# Fitting an antibody to a prophage DNA packaging protein

How can a binder bury hydrophobic side chains without stranding the charges beside them? That is the problem posed by this site on the putative prophage LambdaBa04 DNA packaging protein, where helices of mixed chemistry adjoin a loop.

Target sequence: MIESIRNALRIKNIVFDEEITDLIEACKLDLSISGVKIIDDTDPLIKQAVKTYVKANFGLDNKDGEKYMESYEAIKRHLALCGDYNVEPIEVIVLPEEGV

Starting antibody Fv: VH: EVQLVQSGAEVKKPGSSVKVSCKASGGSFHAMILSWVRQAPGQGLEWMGVIIPLDGYTNYAQKFQGRVTITADESTSTAYMELSSLRSEDTAVYYCARLGYGSGKIYFDYWGQGTLVTVSS VL: NFMLTQPHSVSESPGKTVTISCTRSSGRIDSSAVQWYQQRPGSAPTTVIYENNKRPSGVPDRFSGSIDSSSNSASLTISGLKTEDEADYYCQSPAGSLLGTVFGGGTKLTVL

Predicted starting complex, target first:
């Protein structure tokens, strides 16, 4: 995950890895709160959502941040409303199904 | 108000390619999620693929994989769908449509007017 | 992926109520949002229901949507039918990691 995000930011060293890691975890939390239950680091759409979220929030004075957040919100809504992402794995303790 | 305006009708021969344009106005083109949907005469809607213009993320329906290419040009706020190796069964109206977001609404909220592509010998 | 199956056509008289079904072939209907689109001849589709049972602004409340988990289906119900409701209707759900979607086969509604 983090290497893909560094490449998307055009960063070649690990100097910003702490900020990037914090943003990745903030994105995963935001997805979870929104009803996304399957957050797989190898999934192309999850990677796209995380990349977009990090681009929106990385650094100071991000001129394109609002555009990236609009795109992120659309991806997040799709994930939350798609059964492939909003149902918990079957081998975990069986709980009542989360809405949508 | 978002508006999607598509290029005009085309007549093509089998084996050729077609490139349909979809010009967006009244919105943030970068942030759009744009799908292409076709409809053969008397038939239903068929999803072909999607693009996120912001960074060129694309995905295609399996049926069209290898024949469809979807691109975007930020400078003109225009998306393109190119379908190659045309056959008579590719005769259809081709729509671009925006997946809506914001205000908690997620559905295809704006559609282009459609582009008729006729494939005949 | 999955398929969404609709009846090919339905008909009913003005003022009556019609229900159009949308049955999902695999996976659960209640785990994904269902949208409904109306398409009049020669026009692009327009949304009448989103997220199972919500109406966009401007859509009359005689249009309603529901989910039935036991039959694994969604339904569009149109009460107080008007001749202007004569159109094709498509259900739709989001599909997989492709940011993609599946449309139902469509239902032609005739108002006689």
């Amino acid at each position: 995950m983090i290497e893909s995000i560094r490449n998307a930011l055009r960063i070649k060293n690990i100097v910003f890895d702490e900020e990037i890691t914090d943003l990745i975890e903030a994105c995963k939390l935001d997805l979870s709160i929104s009803g996304v239950k399957i957050i797989d680091d190898t999934d192309p759409l999850i990677k796209q959502a995380v990349k977009t979220y990090v681009k929106a929030n990385f650094g100071l004075d991000n001129k394109d941040g609002e555009k990236y957040m609009e795109s992120y919100e659309a991806i997040k809504r799709h994930l939350a409303l798609c059964g492939d992402y909003n149902v918990e794995p079957i081998e975990v303790i069986v709980l009542p199904e989360e809405g949508v | 108000e978002v508006q999607l305006v598509q290029s005009g009708a085309e007549v093509k021969k089998p084996g050729s390619s077609v490139k349909v344009s979809c010009k967006a106005s009244g919105g943030s083109f970068h942030a759009m999620i744009l799908s292409w949907v076709r409809q053969a005469p008397g038939q239903g809607l068929e999803w072909m693929g999607v693009i996120i213009p912001l960074d060129g993320y694309t995905n295609y329906a399996q049926k069209f994989q290898g024949r469809v290419t979807i691109t975007a040009d930020e400078s003109t706020s225009t998306a393109y769908m190119e379908l190659s190796s045309l056959r008579s069964e590719d005769t259809a109206v081709y729509y671009c449509a925006r997946l809506g977001y914001g205000s908690g609404k997620i559905y295809f909220d704006y559609w282009g007017q459609g582009t008729l592509v006729t494939v005949s010998s | 992926n999955f398929m969404l199956t609709q009846p090919h056509s339905v008909s009913e008289s003005p003022g009556k109520t019609v229900t159009i079904s949308c049955t999902r072939s695999s996976g659960r209907i209640d785990s994904s949002a269902v949208q409904w689109y109306q398409q009049r001849p020669g026009s692009a589709p327009t949304t009448v229901i989103y997220e199972n049972n919500k109406r966009p602004s401007g859509v009359p409340d005689r249009f309603s949507g529901s989910i039935d988990s036991s039959s694994n289906s969604a339904s569009l119900t149109i009460s107080g039918l008007k001749t202007e409701d004569e159109a094709d209707y498509y259900c739709q759900s989001p599909a997989g990691s492709l940011l993609g979607t599946v449309f139902g086969g469509g239902t032609k509604l005739t108002v006689l």

All structures and outcomes here are computed rather than measured, and real binding may differ. Antibody residues carry H: (heavy) or L: (light), and target residues have no prefix. Numbering runs sequentially along each chain, not by an antibody scheme. Each step starts from, and is compared with, the best design so far.

## The helical face

H:Ala31 rests on Glu70, H:Tyr57 on Gln48, and L:Leu99 on Leu45 and His78. What does H:A31I/H:Y57L/L:L99S do? The variant is predicted to bind more weakly and is dropped. It cannot be placed reliably on the target, so no contacts explain why.

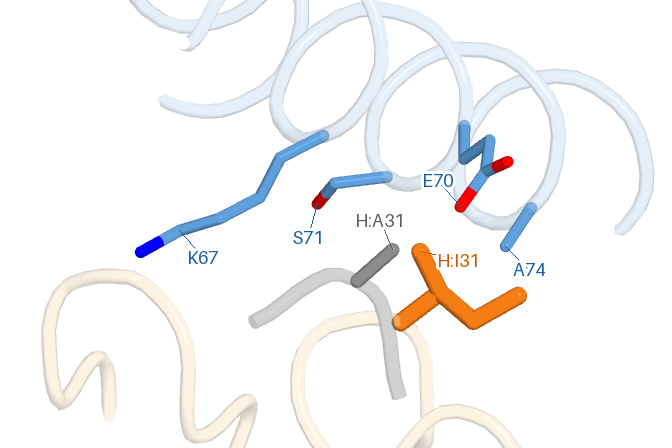
H:A31I near Lys67, Glu70 and Ala74, with the old side chain gray, the new one orange and target residues blue. Each close-up shows one of several predicted models, with close polar atoms joined by dashes; the text follows the consensus of the predictions, so the two can differ.

What about H:A31Y/H:I52W/H:Y101I, which replaces residues touching Glu70, Ile75 and Ala74? This is a poorer predicted binder, and the starting design stays. The binding geometry is again uncertain, so crowding by the new rings is only a guess.

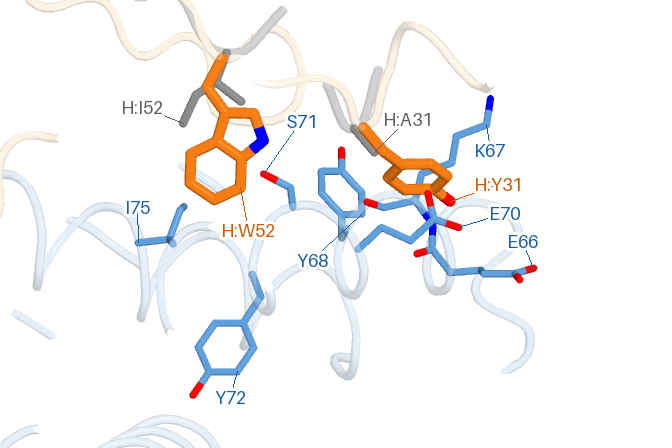
H:I52W and H:A31Y laid onto the earlier design's pose, near Tyr68, Glu70 and Ile75.

H:Ile52 meets Ile75 and H:Tyr57 meets Gln48, while H:Lys105 has no regular partner. How does H:I52L/H:Y57F/H:K105S fare? The modelled interaction gets much stronger, and all three substitutions are carried forward. H:Leu52 keeps Ile75, H:Phe57 spreads over Pro44, Leu45 and Gln48, and H:Ser105 grazes His78 and Leu81. Salt bridges form from H:Asp55 to Lys55 and from H:Glu74 to Lys67, though some light-chain contacts lapse. A ring without a hydroxyl may suit the nonpolar patch, but its share of the gain is not isolated.

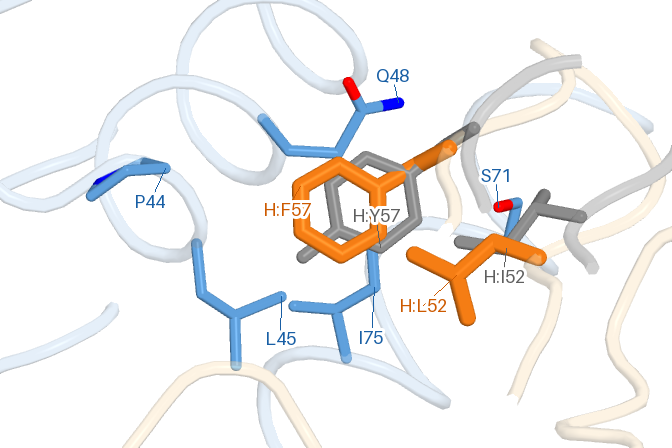
H:Y57F and H:I52L with Pro44, Leu45, Gln48 and Ile75.

H:Ile33 lies against Ala74, H:Leu52 against Ile75, and H:Asp55 pairs with Gln48 and Lys55. What follows from H:I33Y/H:L52I/H:D55E? The step is computed to be unfavorable and is discarded. Yet H:Tyr33 hydrogen bonds to Ser71, H:Ile52 retains Ile75, and H:Glu55 bridges to Lys51 and Lys55. These plausible contacts do not explain the loss.

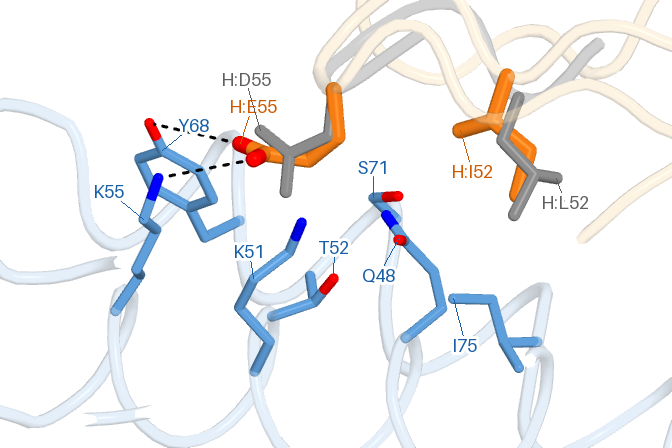
H:D55E and H:L52I with Lys51, Lys55, Tyr68 and Ile75.

## Between the helices and the loop

What happens with H:Y101N/L:S32D/L:L99Q, where H:Tyr101 covers Ala74 and Arg77, L:Ser32 brushes Gly83, and L:Leu99 covers Leu45 and His78? Predicted binding is about the same, and nothing is kept. H:Asn101 and L:Gln99 give up their packing, while L:Asp32 hydrogen bonds to the Gly83 backbone, which may compensate.

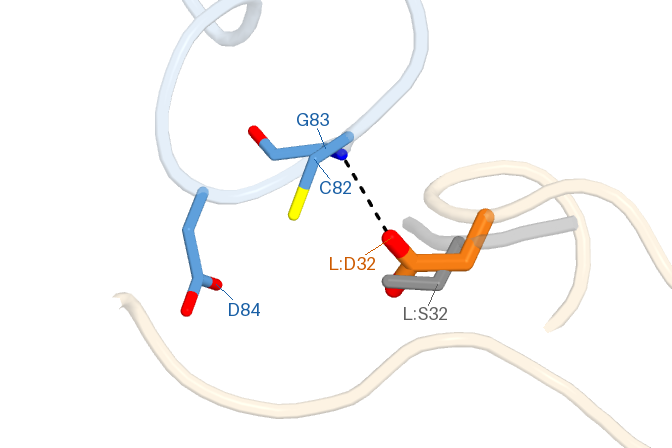
L:S32D beside Cys82, Gly83 and Asp84.

H:Asp55 holds Gln48 and Lys55, L:Val34 lacks a steady contact, and L:Leu98 touches Pro44, Leu45 and Tyr85. Where does H:D55E/L:V34L/L:L98G lead? It is predicted to bind more tightly and becomes the best design so far. H:Glu55 keeps the salt bridge and lies along Lys55 and Tyr68. L:Leu34 stays off the target, L:Gly98 keeps a backbone hydrogen bond to Tyr85, and L:Ala33 regains one to Leu81. Since glutamate also appeared in a losing step, a resettled light chain may contribute.

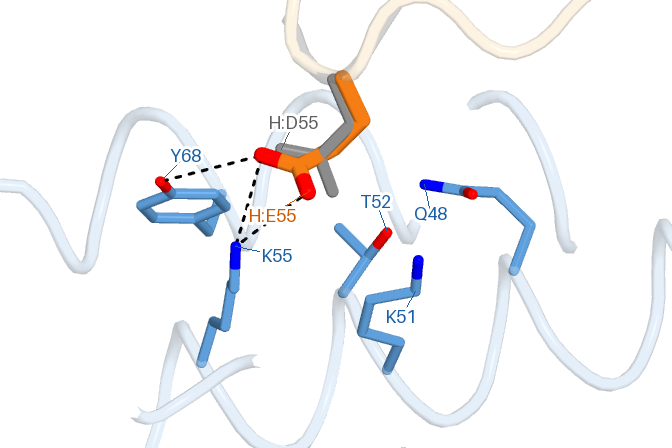
H:D55E among Gln48, Lys51, Lys55 and Tyr68.

H:Leu99 only skims His78, whereas L:Leu99 sits against Leu45 and His78. What comes of H:L99V/L:L99K? The result is expected to be a far weaker binder and is dropped. H:Val99 still skims His78, but L:Lys99 leaves its patch and scarcely reaches Asp84. Glutamine lost that packing with no net cost, so the positive charge or the heavy-chain substitution may be responsible.

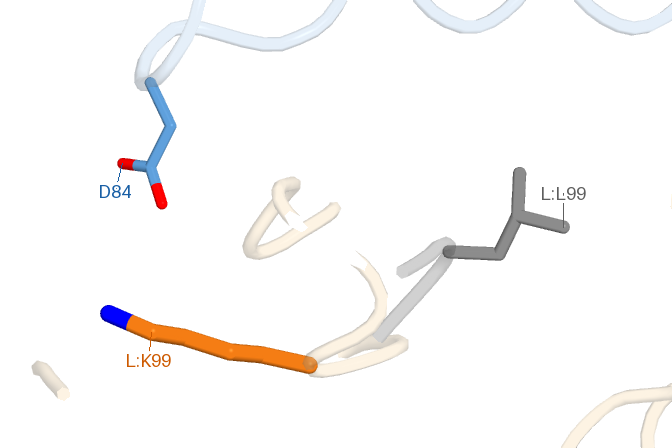
L:L99K near Asp84, with the old binder laid onto the new pose.

How does H:A31N/H:Y101K/L:G27M compare, given that H:Ala31 touches Glu70, H:Tyr101 spans Glu73, Ala74 and Arg77, and L:Gly27 has no partner? The modelled interaction gets weaker, so the step is set aside. H:Asn31 hydrogen bonds to Glu70 and L:Met27 reaches Gly83 and Val87, but H:Lys101 makes only glancing contact. Lysine may be an awkward neighbor for the positive Arg77.

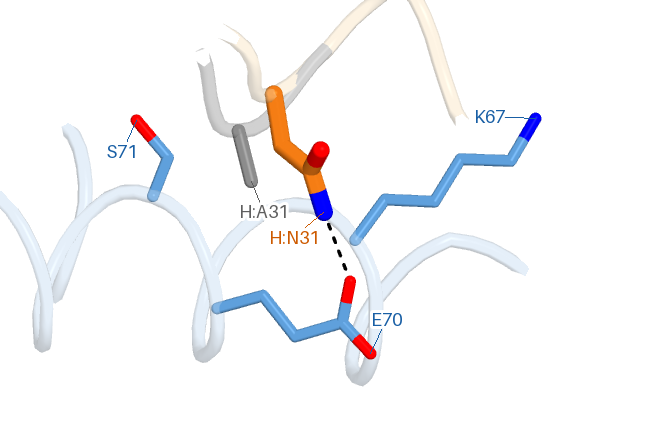
H:A31N with Lys67, Glu70 and Ser71.

H:Leu54 leans on Lys67 and Tyr68, L:Arg28 has no lasting contact, and L:Gly96 makes a backbone hydrogen bond to Asp84. What does H:L54E/L:R28S/L:G96N bring? It gives a much poorer predicted binder and is rejected. H:Glu54 hydrogen bonds to Tyr68 but leaves Lys67, the H:Glu74 salt bridge disappears, and L:Asn96 loses the Asp84 bond. Placing another acid beside H:Glu55 and disturbing the light-chain backbone could both be costly.

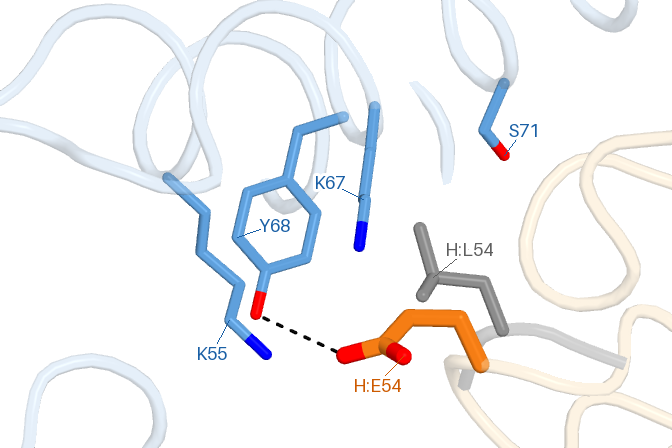
H:L54E with Lys55, Lys67, Tyr68 and Ser71.

## Around Gly83 and His78

L:Ser31 hovers by Gly83 and Asn86, L:Gly96 bonds to Asp84, and L:Ser97 grazes Asp43, Asp84 and Tyr85. What is the effect of L:S31M/L:G96K/L:S97M? Computed binding hardly moves, and the variant is not retained. L:Met31 bonds to the Gly83 backbone and extends over Val87 to Pro89, L:Lys96 preserves the Asp84 bond, and L:Met97 meets Pro44. Such peripheral packing may be worth little.

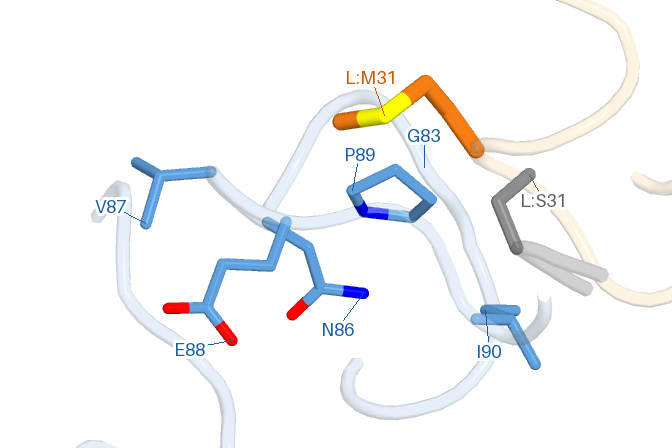
L:S31M along Gly83, Val87, Glu88 and Pro89.

With H:Glu55 on Lys55 and Tyr68, H:Ser105 hydrogen bonded to Arg77, and L:Ser31 loosely by the loop, what does H:E55D/H:S105G/L:S31A do? Expected binding stays level, so the best design so far stands. H:Asp55 pairs with Gln48 and Lys55, H:Gly105 loses Arg77, and L:Ala31 bonds to Gly83 through the backbone. Either acid seems able to serve Lys55.

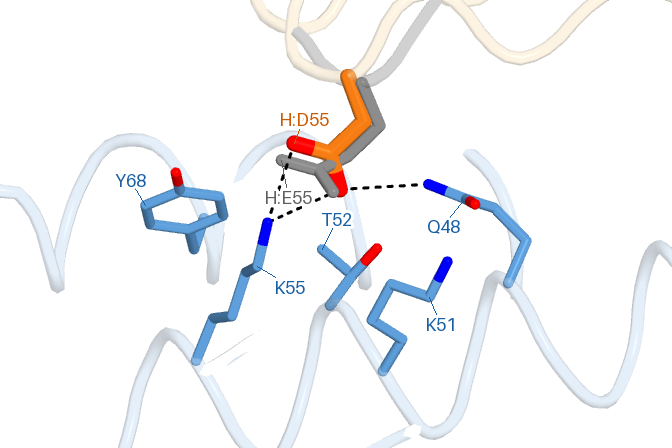
H:E55D with Gln48, Lys55 and Tyr68.

L:Gly100 lightly contacts His78, and L:Thr101 has no steady partner. How does L:G100S/L:T101Y turn out? It is computed to be roughly neutral and is left behind. L:Ser100 loses touch, while L:Tyr101 lies against His78 and hydrogen bonds to it. That bond may merely replace one with water.

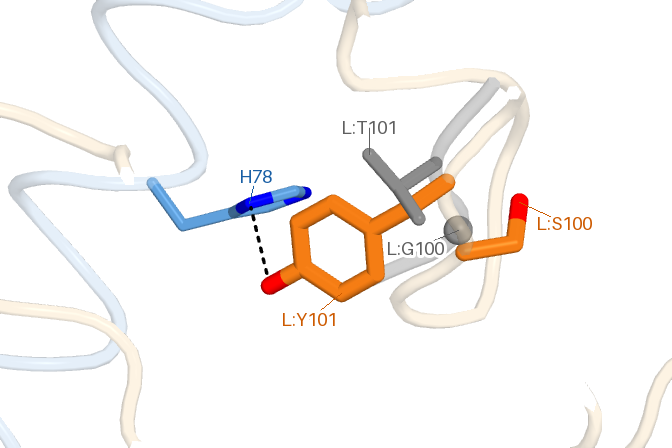
L:T101Y and L:G100S beside His78.

What of H:S105K/H:I106D/L:G100S, whose original residues respectively bond to Arg77, rest on Leu81 and brush His78? The modelled interaction is essentially unchanged, and the step is not adopted. H:Asp106 keeps Leu81 and hydrogen bonds to His78, perhaps offsetting the lost Arg77 bond.

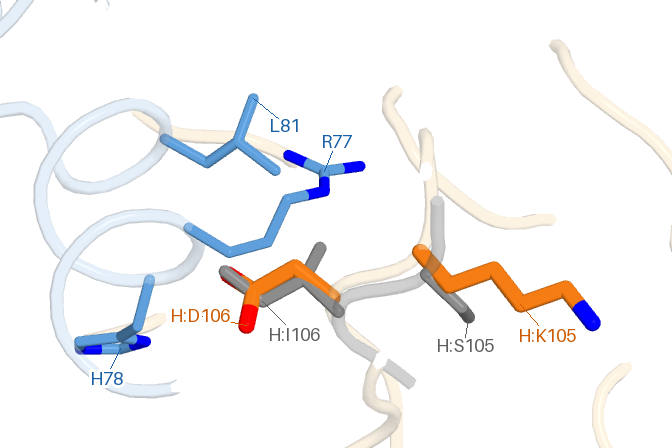
H:I106D and H:S105K with Arg77, His78 and Leu81.

L:Arg28 remains without a partner, and L:Ser31 only skims the loop. Does L:R28Y/L:S31Q change anything? Predicted affinity is much the same, and neither substitution stays. L:Tyr28 finds no firm contact, while L:Gln31 makes backbone hydrogen bonds with Gly83 and Asn86 and touches Val87. The loss of H:Leu54 packing against Lys67 may cancel any gain.

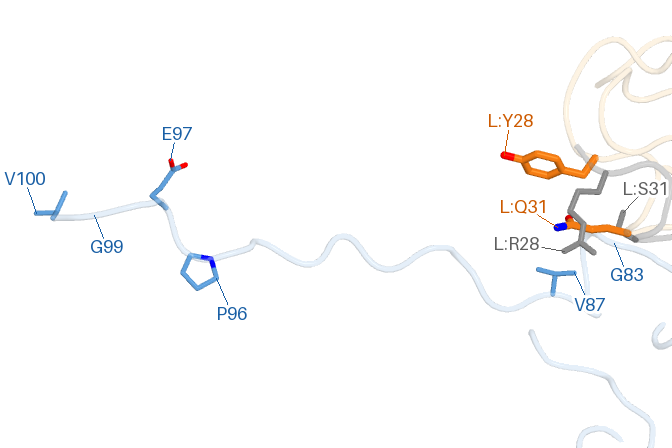
L:S31Q and L:R28Y with Gly83, Val87, Pro96 and Glu97.

H:Phe108 makes no steady target contact. What happens when it changes alongside the loosely engaged L:Ser31, in H:F108S/L:S31A? The variant is expected to be a stronger binder, and both substitutions are kept. L:Ala31 makes a backbone hydrogen bond to Asn86, although contacts from H:Tyr101 to Ala74, H:Ile106 to Leu81 and L:Gly98 to Tyr85 fade. The contacts do not account for the gain; an indirect shift of the antibody's loops is possible.

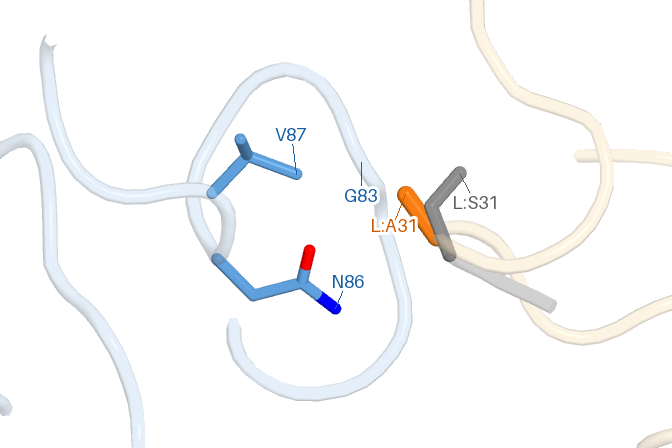
L:S31A with Gly83, Asn86 and Val87.

## Leu81 and its neighbors

L:Ala33 holds Leu81 by packing and a backbone bond, while L:Ser97 lies loosely near Asp43, Asp84 and Tyr85. How does L:A33E/L:S97I do? It is predicted to bind more weakly and is discarded. L:Glu33 keeps Leu81 and L:Ile97 settles on Tyr85, but L:Ala31 loses Asn86. A charge beside hydrophobic Leu81 may be expensive to strip of water.

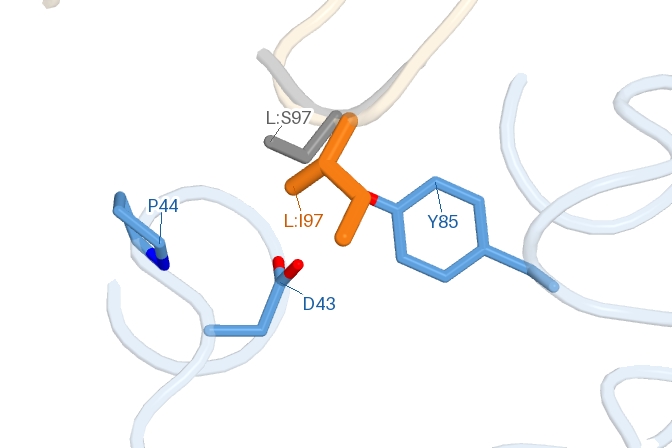
L:S97I with Asp43, Pro44 and Tyr85.

H:Tyr101 now covers Arg77 and Leu81, and L:Ser32 hydrogen bonds to the Gly83 backbone. What results from H:Y101A/L:S32M? The pair is computed to be unfavorable and is not kept. Both new residues make only faint contact, and the Asn86 bond goes too. Losing the ring, the serine hydroxyl or both is the likely cause.

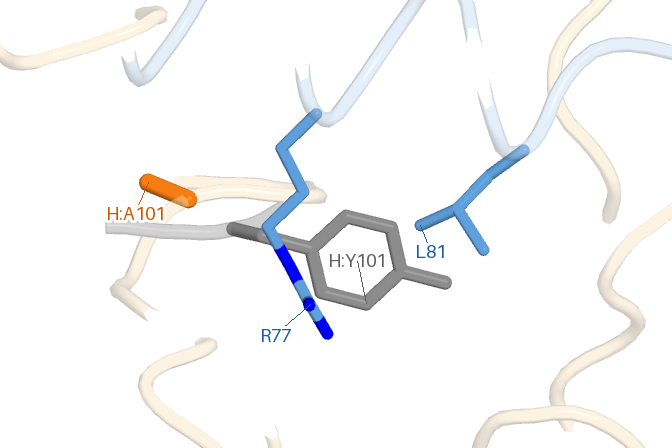
H:Y101A with Arg77 and Leu81.

## The whole interface

The best design overall, a far better predicted binder than the start, carries H:I52L/H:D55E/H:Y57F/H:K105S/H:F108S and L:S31A/L:V34L/L:L98G.

Its sequence: VH: EVQLVQSGAEVKKPGSSVKVSCKASGGSFHAMILSWVRQAPGQGLEWMGVILPLEGFTNYAQKFQGRVTITADESTSTAYMELSSLRSEDTAVYYCARLGYGSGSIYSDYWGQGTLVTVSS VL: NFMLTQPHSVSESPGKTVTISCTRSSGRIDASALQWYQQRPGSAPTTVIYENNKRPSGVPDRFSGSIDSSSNSASLTISGLKTEDEADYYCQSPAGSGLGTVFGGGTKLTVL

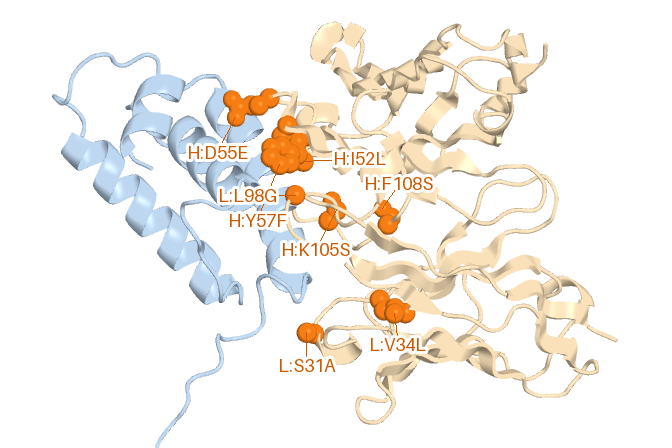
The final complex, with the target pale blue, the binder pale orange and side chains that differ from the start as orange spheres.

Because substitutions came in groups, preferences at single positions are inferences. On the helices, the predictions favor nonpolar packing: H:Phe57 on Pro44 and Leu45, H:Leu52 on Ile75, H:Leu54 on Tyr68 and H:Ile33 on Ala74. H:Tyr101 on Arg77 and Leu81 and L:Leu99 on Leu45 and His78 also look worth keeping, although one step tolerated uncharged amides at both. Acids are favored where they face lysines, with H:Glu55 at Lys55 and H:Glu74 at Lys67.

From Leu81 to Asn86, the predictions favor hydrogen bonds involving the backbone, for which the small L:Ala31, L:Ser32, L:Ala33 and L:Gly96 suffice. They argue against charges in place of H:Leu54, H:Tyr101, L:Ala33 or L:Leu99, and against bulky rings in place of H:Ala31, H:Ile33 or H:Leu52. Longer side chains that simply add contacts at the rim bring no predicted gain.